Mutating a minibinder against a Cytophagales lipoprotein

The target was a lipoprotein from Cytophagales, possibly a single domain of it: MQKLVLLLTSLAFTACSINLPTPAPQPKPTPAPVPKTHTVMLSTLVMSEGDASQLPLEDPLVTVSVRRVVPTAGGGFELKPAELILPPVAVKSYVRNFNLPTIETYDGAPMPVLISEVTVKTAPPQGNGLGYRVTGSYTVDGTVSSNMPAVYYMAGVAAAAGTPLSYKTEYPIRHQ

The starting binder: MEEYKDILDDLKEVLDKHILKKSVPEVMKKMRKVEIKHAKDPKLALVNIKITETDDDIYVTIRDEKGEVLRRLHYEKPR

Backbone model:
Amino acid sequence: MQKLVLLLTSLAFTACSINLPTPAPQPKPTPAPVPKTHTVMLSTLVMSEGDASQLPLEDPLVTVSVRRVVPTAGGGFELKPAELILPPVAVKSYVRNFNLPTIETYDGAPMPVLISEVTVKTAPPQGNGLGYRVTGSYTVDGTVSSNMPAVYYMAGVAAAAGTPLSYKTEYPIRHQ
Amino acid sequence: MEEYKDILDDLKEVLDKHILKKSVPEVMKKMRKVEIKHAKDPKLALVNIKITETDDDIYVTIRDEKGEVLRRLHYEKPR
């Protein structure tokens, strides 16, 4: 569990590292695990940064996908492809809460990892306009989880209008 | 990569000096001045900067117009 989370959280630091353990062969079928269901809300904030307010050209878009970490027959783990669970939704007023579909967890695997992505279409830099800040948090079963990192982005001074900025964060949902 | 050395060194100098002492927006102002200094070269006017701030760390990624990483920097926040 901890190694799976560390592997997933370290994806930003390594490109193709093979850090998965090689567990022993599986001996026999086990009883079906009982899932827990979790309520999950994402809160997202997008702000302009600088001396002059610089609004994005369009309302920012938020998506949420889930990837699951599952065991393999050879005793290792694999990360399943992302499944979209919140299609692109506008963040009107730059602060918005999103109630996600319920998320199931199992003791051990499969472990869900939420991937939120915020996309901002930048205005051209004008005056002292600097860029954008994106932050957020998850609320799981009514309790606010660790805040996501704040992400700041500066497009180059000659960047074209409407250049998309995207930031992604990953958040594993623990069974307990 | 040679063509980016001077702007990357200038940006790194600003970050090394200020990122742990000033707010990120204040440092972004200083970095914008560096970008403007180099903007006569069209490639350098298209350099993008991403700063990720966590409770304990600040990560900086500097990319060219194609999205290729030119420099990564990491700073640990004092406790």

All structures here were computed rather than measured, and every verdict on binding is a prediction drawn from a modeled interface.

Round 1. E35S with R72Q: no predicted change in binding relative to the starting design, our first reference. On binder helix 2, E35 had only grazed target M154 through V157, and serine grazed just V157. Binder position 72, on strand 3, had no steady target contact with either side chain. Neither mutation was kept.

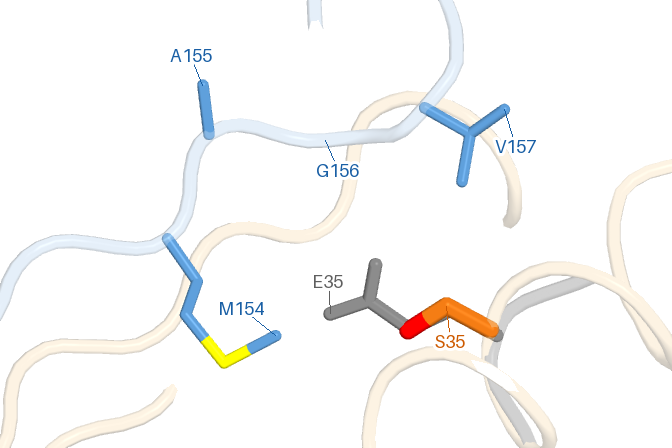
E35S near target M154, A155, G156 and V157, with the old side chain gray, the new one orange and target residues blue. The close-ups each come from a single predicted structure, whose polar contacts are dashed; the description keeps to bonds found in a majority of the models.

Round 2. Our model estimated that Y59F left binding about the same. The mutation removed a hydroxyl from binder strand 2, but neither ring touched the target consistently, so there was probably little to gain or lose. The reference stood.

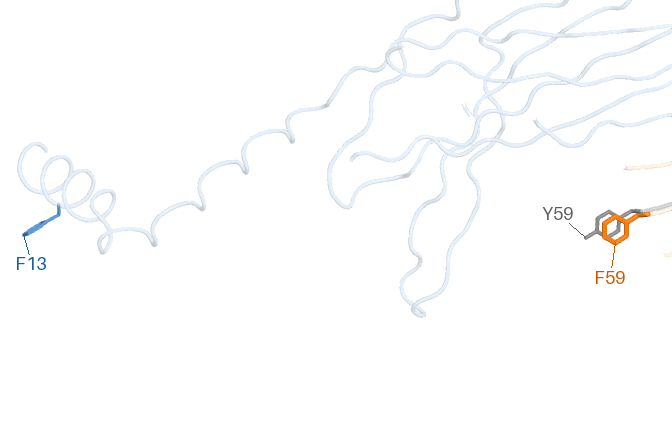
Y59F, drawn with target F13.

Round 3. The predicted affinity with E35S alone roughly equaled that of the reference. Serine again only brushed target V157, while binder N48 traded a hydrogen bond to the target G156 backbone for packing on A155. The glutamate seemed dispensable, but shortening it brought no benefit, and it stayed.

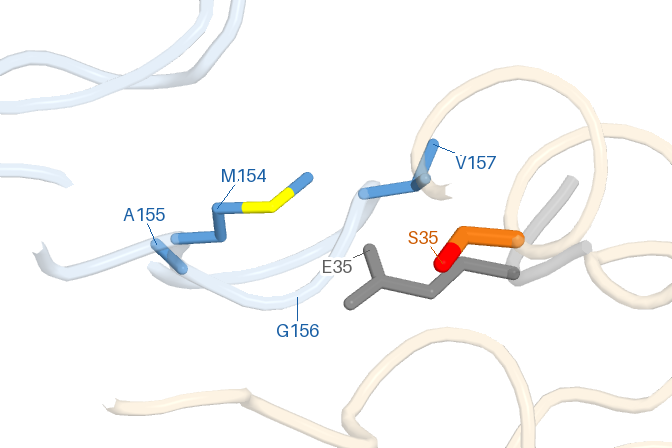
E35S beside target M154 through V157.

Round 4. Honestly, the A45L and E53G double mutant looked like a large step backward in predicted binding, and it could not be placed confidently on the target. The original residues had made backbone hydrogen bonds at opposite ends of binder strand 1: loop residue A45 with target V157 and A158, and E53 with target A150. Backbone pairing still depends on side chains, since a bulky leucine can crowd a loop and glycine can loosen a strand. Either could have been responsible, and both were dropped.

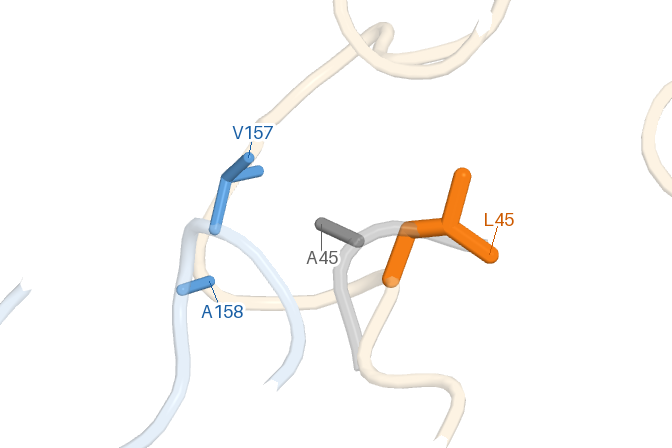
A45L laid onto the reference pose, beside target V157 and A158.

Round 5. M28V with I51M: a much worse binder by prediction, with no reliable binding geometry. From helix 2, binder M28 had packed on target L130, Y152 and M154, while I51 on strand 1 had both paired with the Y152 backbone and packed on that residue. Valine may have been too short to cover this hydrophobic patch, and methionine lacks the beta branching that suits isoleucine to strands. The pair was discarded.

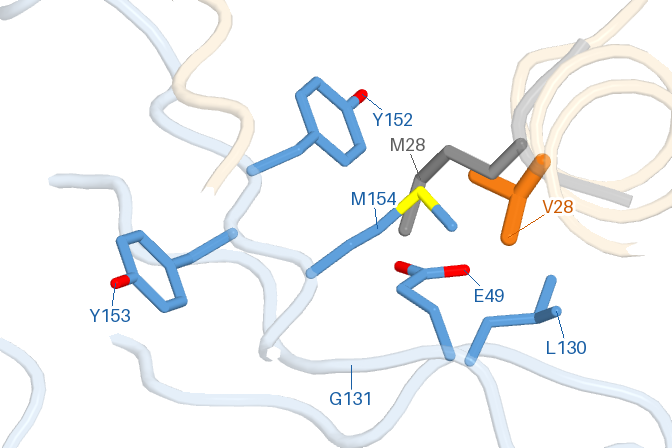
M28V laid onto the reference pose, among target residues including L130, Y152 and M154.

Round 6. Our model estimated that P25V with I51M sharply diminished binding, again leaving the complex uncertain. Binder P25, on helix 2, and I51 had both rested against target Y152, so the pair altered two of that tyrosine's partners. I51M became a suspect because it was shared with round 5, although neither round isolated it. The reference was unchanged.

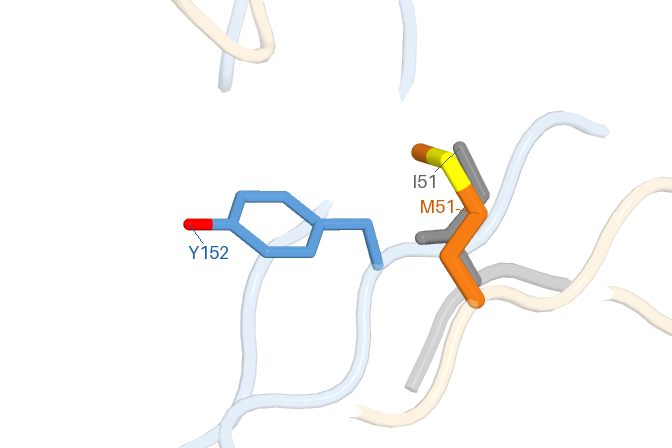
I51M laid onto the reference pose, next to target Y152.

Round 7. The predicted affinity with I49L and K50I trailed far behind the reference, and no convincing complex emerged. On binder strand 1, I49 had paired with the backbone of target M154 and packed on it, while K50 lay against target V151 and Y153. Leucine might have fitted M154 differently, or isoleucine might have lacked lysine's reach. Neither was carried forward.

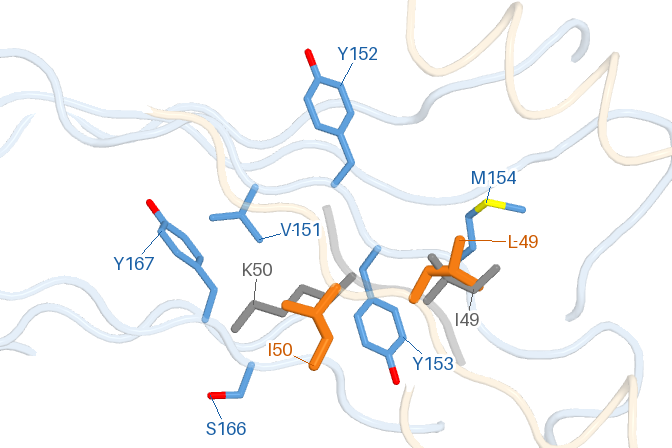
K50I and I49L laid onto the reference pose, with target V151 through M154, S166 and Y167.

Round 8. Honestly, I49G with E53R looked like a major setback for predicted binding, with no dependable placement on the target. Glycine removed the binder side chain that had packed on target M154 and probably destabilized strand 1. Arginine reversed the charge where binder E53 had paired with the target A150 backbone. Their effects could not be separated, and both were rejected.

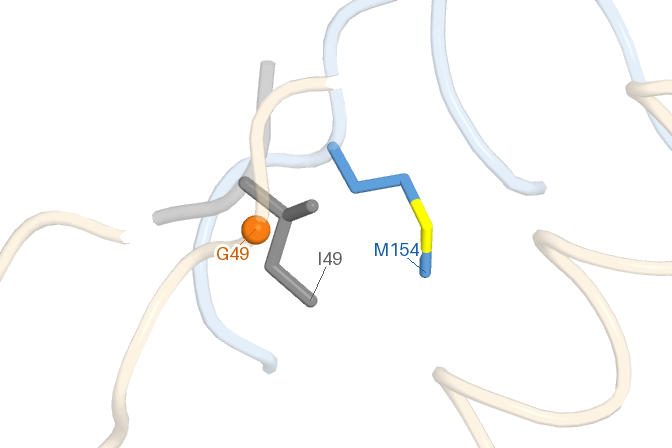
I49G laid onto the reference pose, beside target M154.

Round 9. E35Q with K50M: a better binder, as modeled. Where binder E35 had made only glancing contact, glutamine hydrogen-bonded to the target A155 backbone and packed on V157, contacts that binder R32 gave up. An amide can donate a hydrogen bond to a backbone carbonyl, which a charged glutamate cannot. Binder M50 kept lysine's contacts with target V151 and Y153 and added Y167, plausibly because an uncharged, flexible chain suited that aromatic surface. The pair became the new reference.

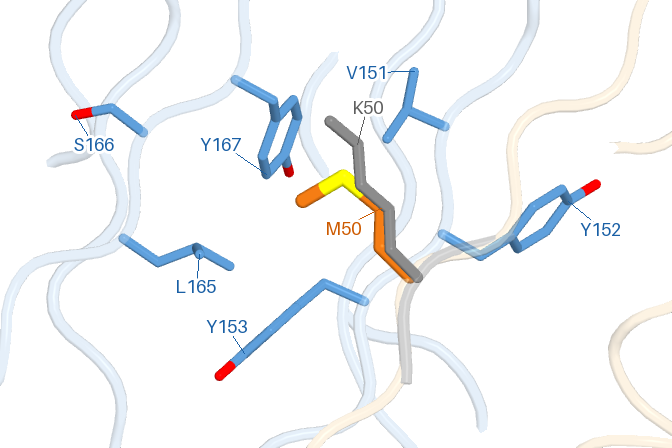
K50M with target V151, Y152, Y153, L165, S166 and Y167.

Round 10. Our model estimated that Q35F with V47R greatly weakened binding. Binder F35 packed on target M154, G156 and V157 but lacked glutamine's hydrogen bond. In the binder loop before strand 1, R47 reached the target T163 backbone and L165, whereas valine had only skimmed A155 and G156. Meanwhile, binder A45 lost its backbone bonds to target V157 and A158, and L46 left A158. The new contacts apparently did not compensate for the displaced loop, and the pair was dropped.

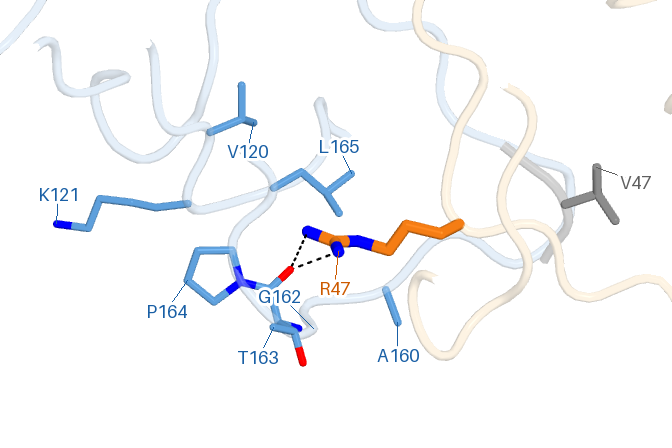
V47R with the old binder laid onto the new pose, near target residues including V120, T163 and L165.

Round 11. The predicted affinity with I36A and I49R fell far below that of the reference, and the binding mode was unresolved. Binder I36, on helix 2, had hardly contacted target V157. I49 seemed the likelier source of trouble, since arginine brought a charge to the hydrophobic contact with target M154, though I36A could have disturbed the binder's own fold. Neither was kept.

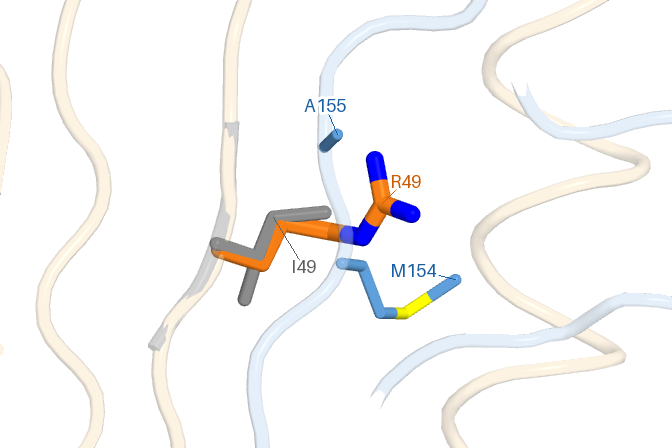
I49R laid onto the reference pose, beside target M154 and A155.

Round 12. Honestly, K29H with R32E looked like a big step backward in modeled binding. On binder helix 2, H29 still packed on target L130 as lysine had. R32, however, had packed on target P125, L130 and M154 and hydrogen-bonded to the G129 backbone, whereas E32 merely brushed M154. This pointed to the loss of arginine's long, hydrogen-bond-donating side chain, without proving it. Binder E53 gained a hydrogen bond to target Y152, but the reference stood.

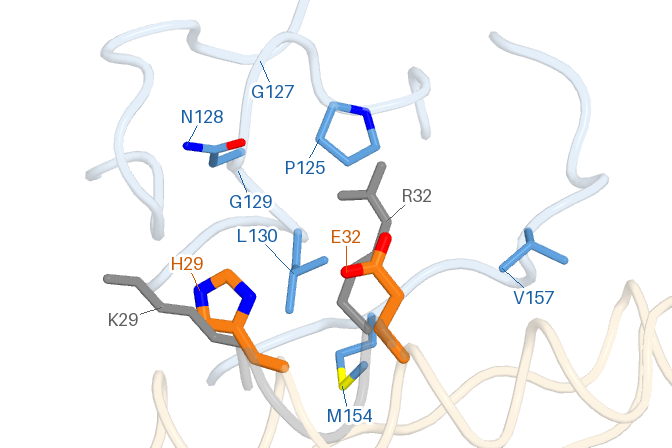
R32E and K29H near target residues including P125, G129, L130 and M154.

Round 13. T52K: a better predicted binder. On binder strand 1, threonine had packed only on target P149, and lysine kept that contact while also reaching Y167. Its long aliphatic stem can lie against a ring while the charged tip stays exposed, which may explain the gain. This single mutation joined the reference.

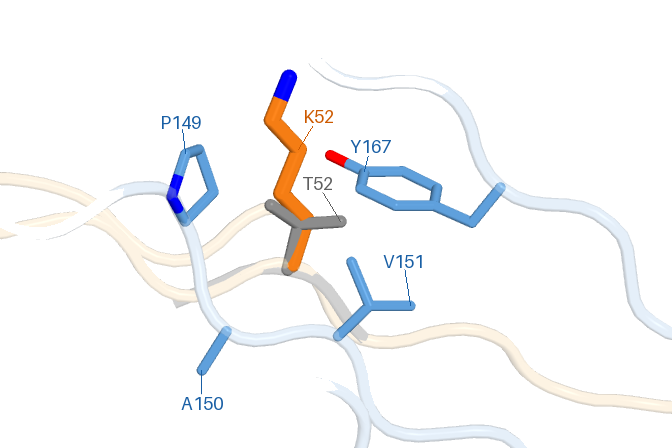
T52K with target P149, A150, V151 and Y167.

Round 14. Our model estimated that L46K with E65D boosted binding. Both lay in binder loops. K46 traded leucine's packing on target A158 for faint contacts, while D65 made a hydrogen bond through its backbone to target T163, where E65 had made no steady contact. Binder V47 and N48 gained hydrogen bonds to the target G156 backbone, and N48 another to Y153, although some packing was lost, including binder M50 on target V151. The benefit may have come from the loops settling differently. Both mutations entered the reference, with the credit undivided.

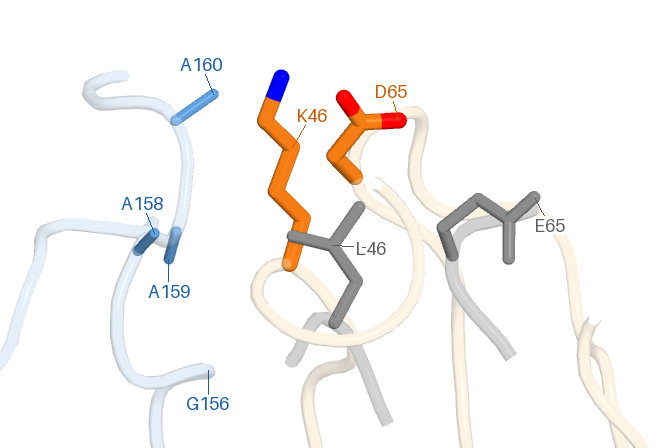
L46K and E65D, drawn with target G156, A158, A159 and A160.

Round 15. The predicted affinity with K46R and M50K trailed that of the reference. Binder R46 packed on target A158, which lysine had only grazed. However, M50 had lain across target L165, S166 and Y167, and K50 packed only on V151. Binder K52 also shifted from target Y167 to V151, and the hydrogen bonds from binder R32 to target A155 and binder N48 to target Y153 disappeared. Retreat from the Y167 strand was a plausible cause, and the pair was discarded.

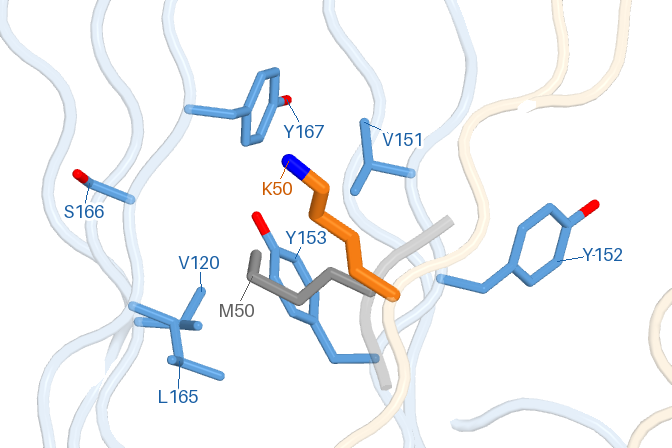
M50K among target residues including V151, Y153, L165, S166 and Y167.

Round 16. Honestly, M50Q with D65G looked like a step backward in predicted binding. Like lysine, glutamine at binder position 50 packed only on target V151, suggesting that the L165 to Y167 surface preferred a nonpolar partner. Binder G65 lost the bond to target T163, and the V47 and N48 hydrogen bonds gained in round 14 vanished, so either mutation could have contributed. Neither was kept.

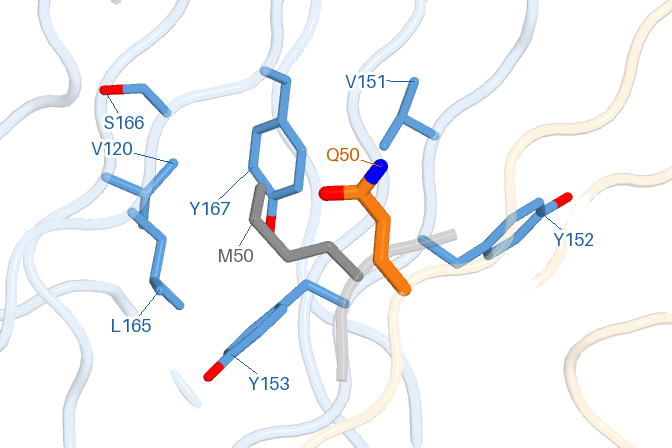
M50Q among target residues including V151, Y153, L165, S166 and Y167.

Round 17. I51R: a far worse binder by prediction, with no trustworthy placement on the target. Because it came alone, this mutation showed that binder position 51 was itself sensitive. Isoleucine had paired with the target Y152 backbone and packed on that residue, and a long, charged replacement probably disrupted the fit. Together with the I51M rounds, this suggested a need for compact hydrophobic shape. The reference stood.

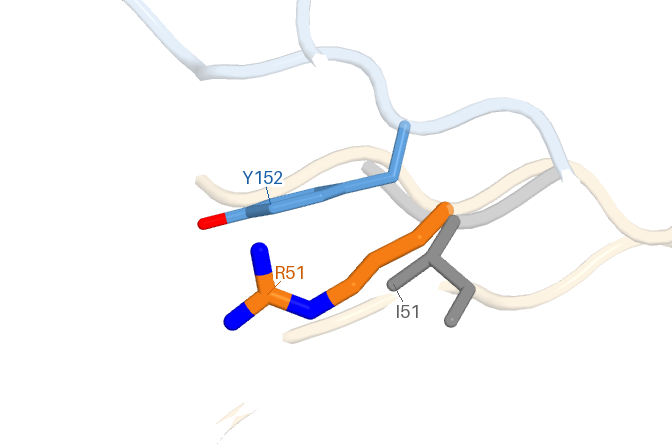
I51R laid onto the reference pose, next to target Y152.

The best design was the reference from round 14, carrying E35Q, L46K, K50M, T52K and E65D. It had a confidently modeled interface and was predicted to bind far better than the start: MEEYKDILDDLKEVLDKHILKKSVPEVMKKMRKVQIKHAKDPKLAKVNIMIKETDDDIYVTIRDDKGEVLRRLHYEKPR

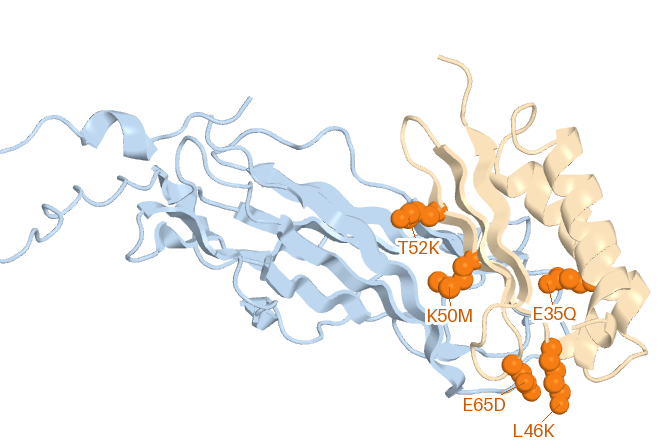
The whole final complex, with the target pale blue, the binder pale orange and side chains that differ from the start as orange spheres.

For this target, the predictions favored a binder whose strand 1 and preceding loop paired with the target backbone from A150 to A158, through binder A45, V47, I49, I51 and E53. They favored hydrophobic cover over target L130, Y152 and M154, supplied by binder V24, P25, M28, M31 and the isoleucines at 49 and 51. Binder R32 and Q35 added hydrogen-bond donors for the target's loop backbone, as did N48.

The favored designs also reached the target strand around Y167, with nonpolar methionine at binder position 50 and a long lysine at 52, and paired K46 with D65 to contact target T163. The predictions argued most directly against arginine at binder position 51. Evidence from paired mutations also discouraged replacing I49, shortening M28, making position 32 acidic, putting polar residues at 50, or adding bulk at 45 and 47. The changes tried at 59 and 72, away from the interface, made no apparent difference.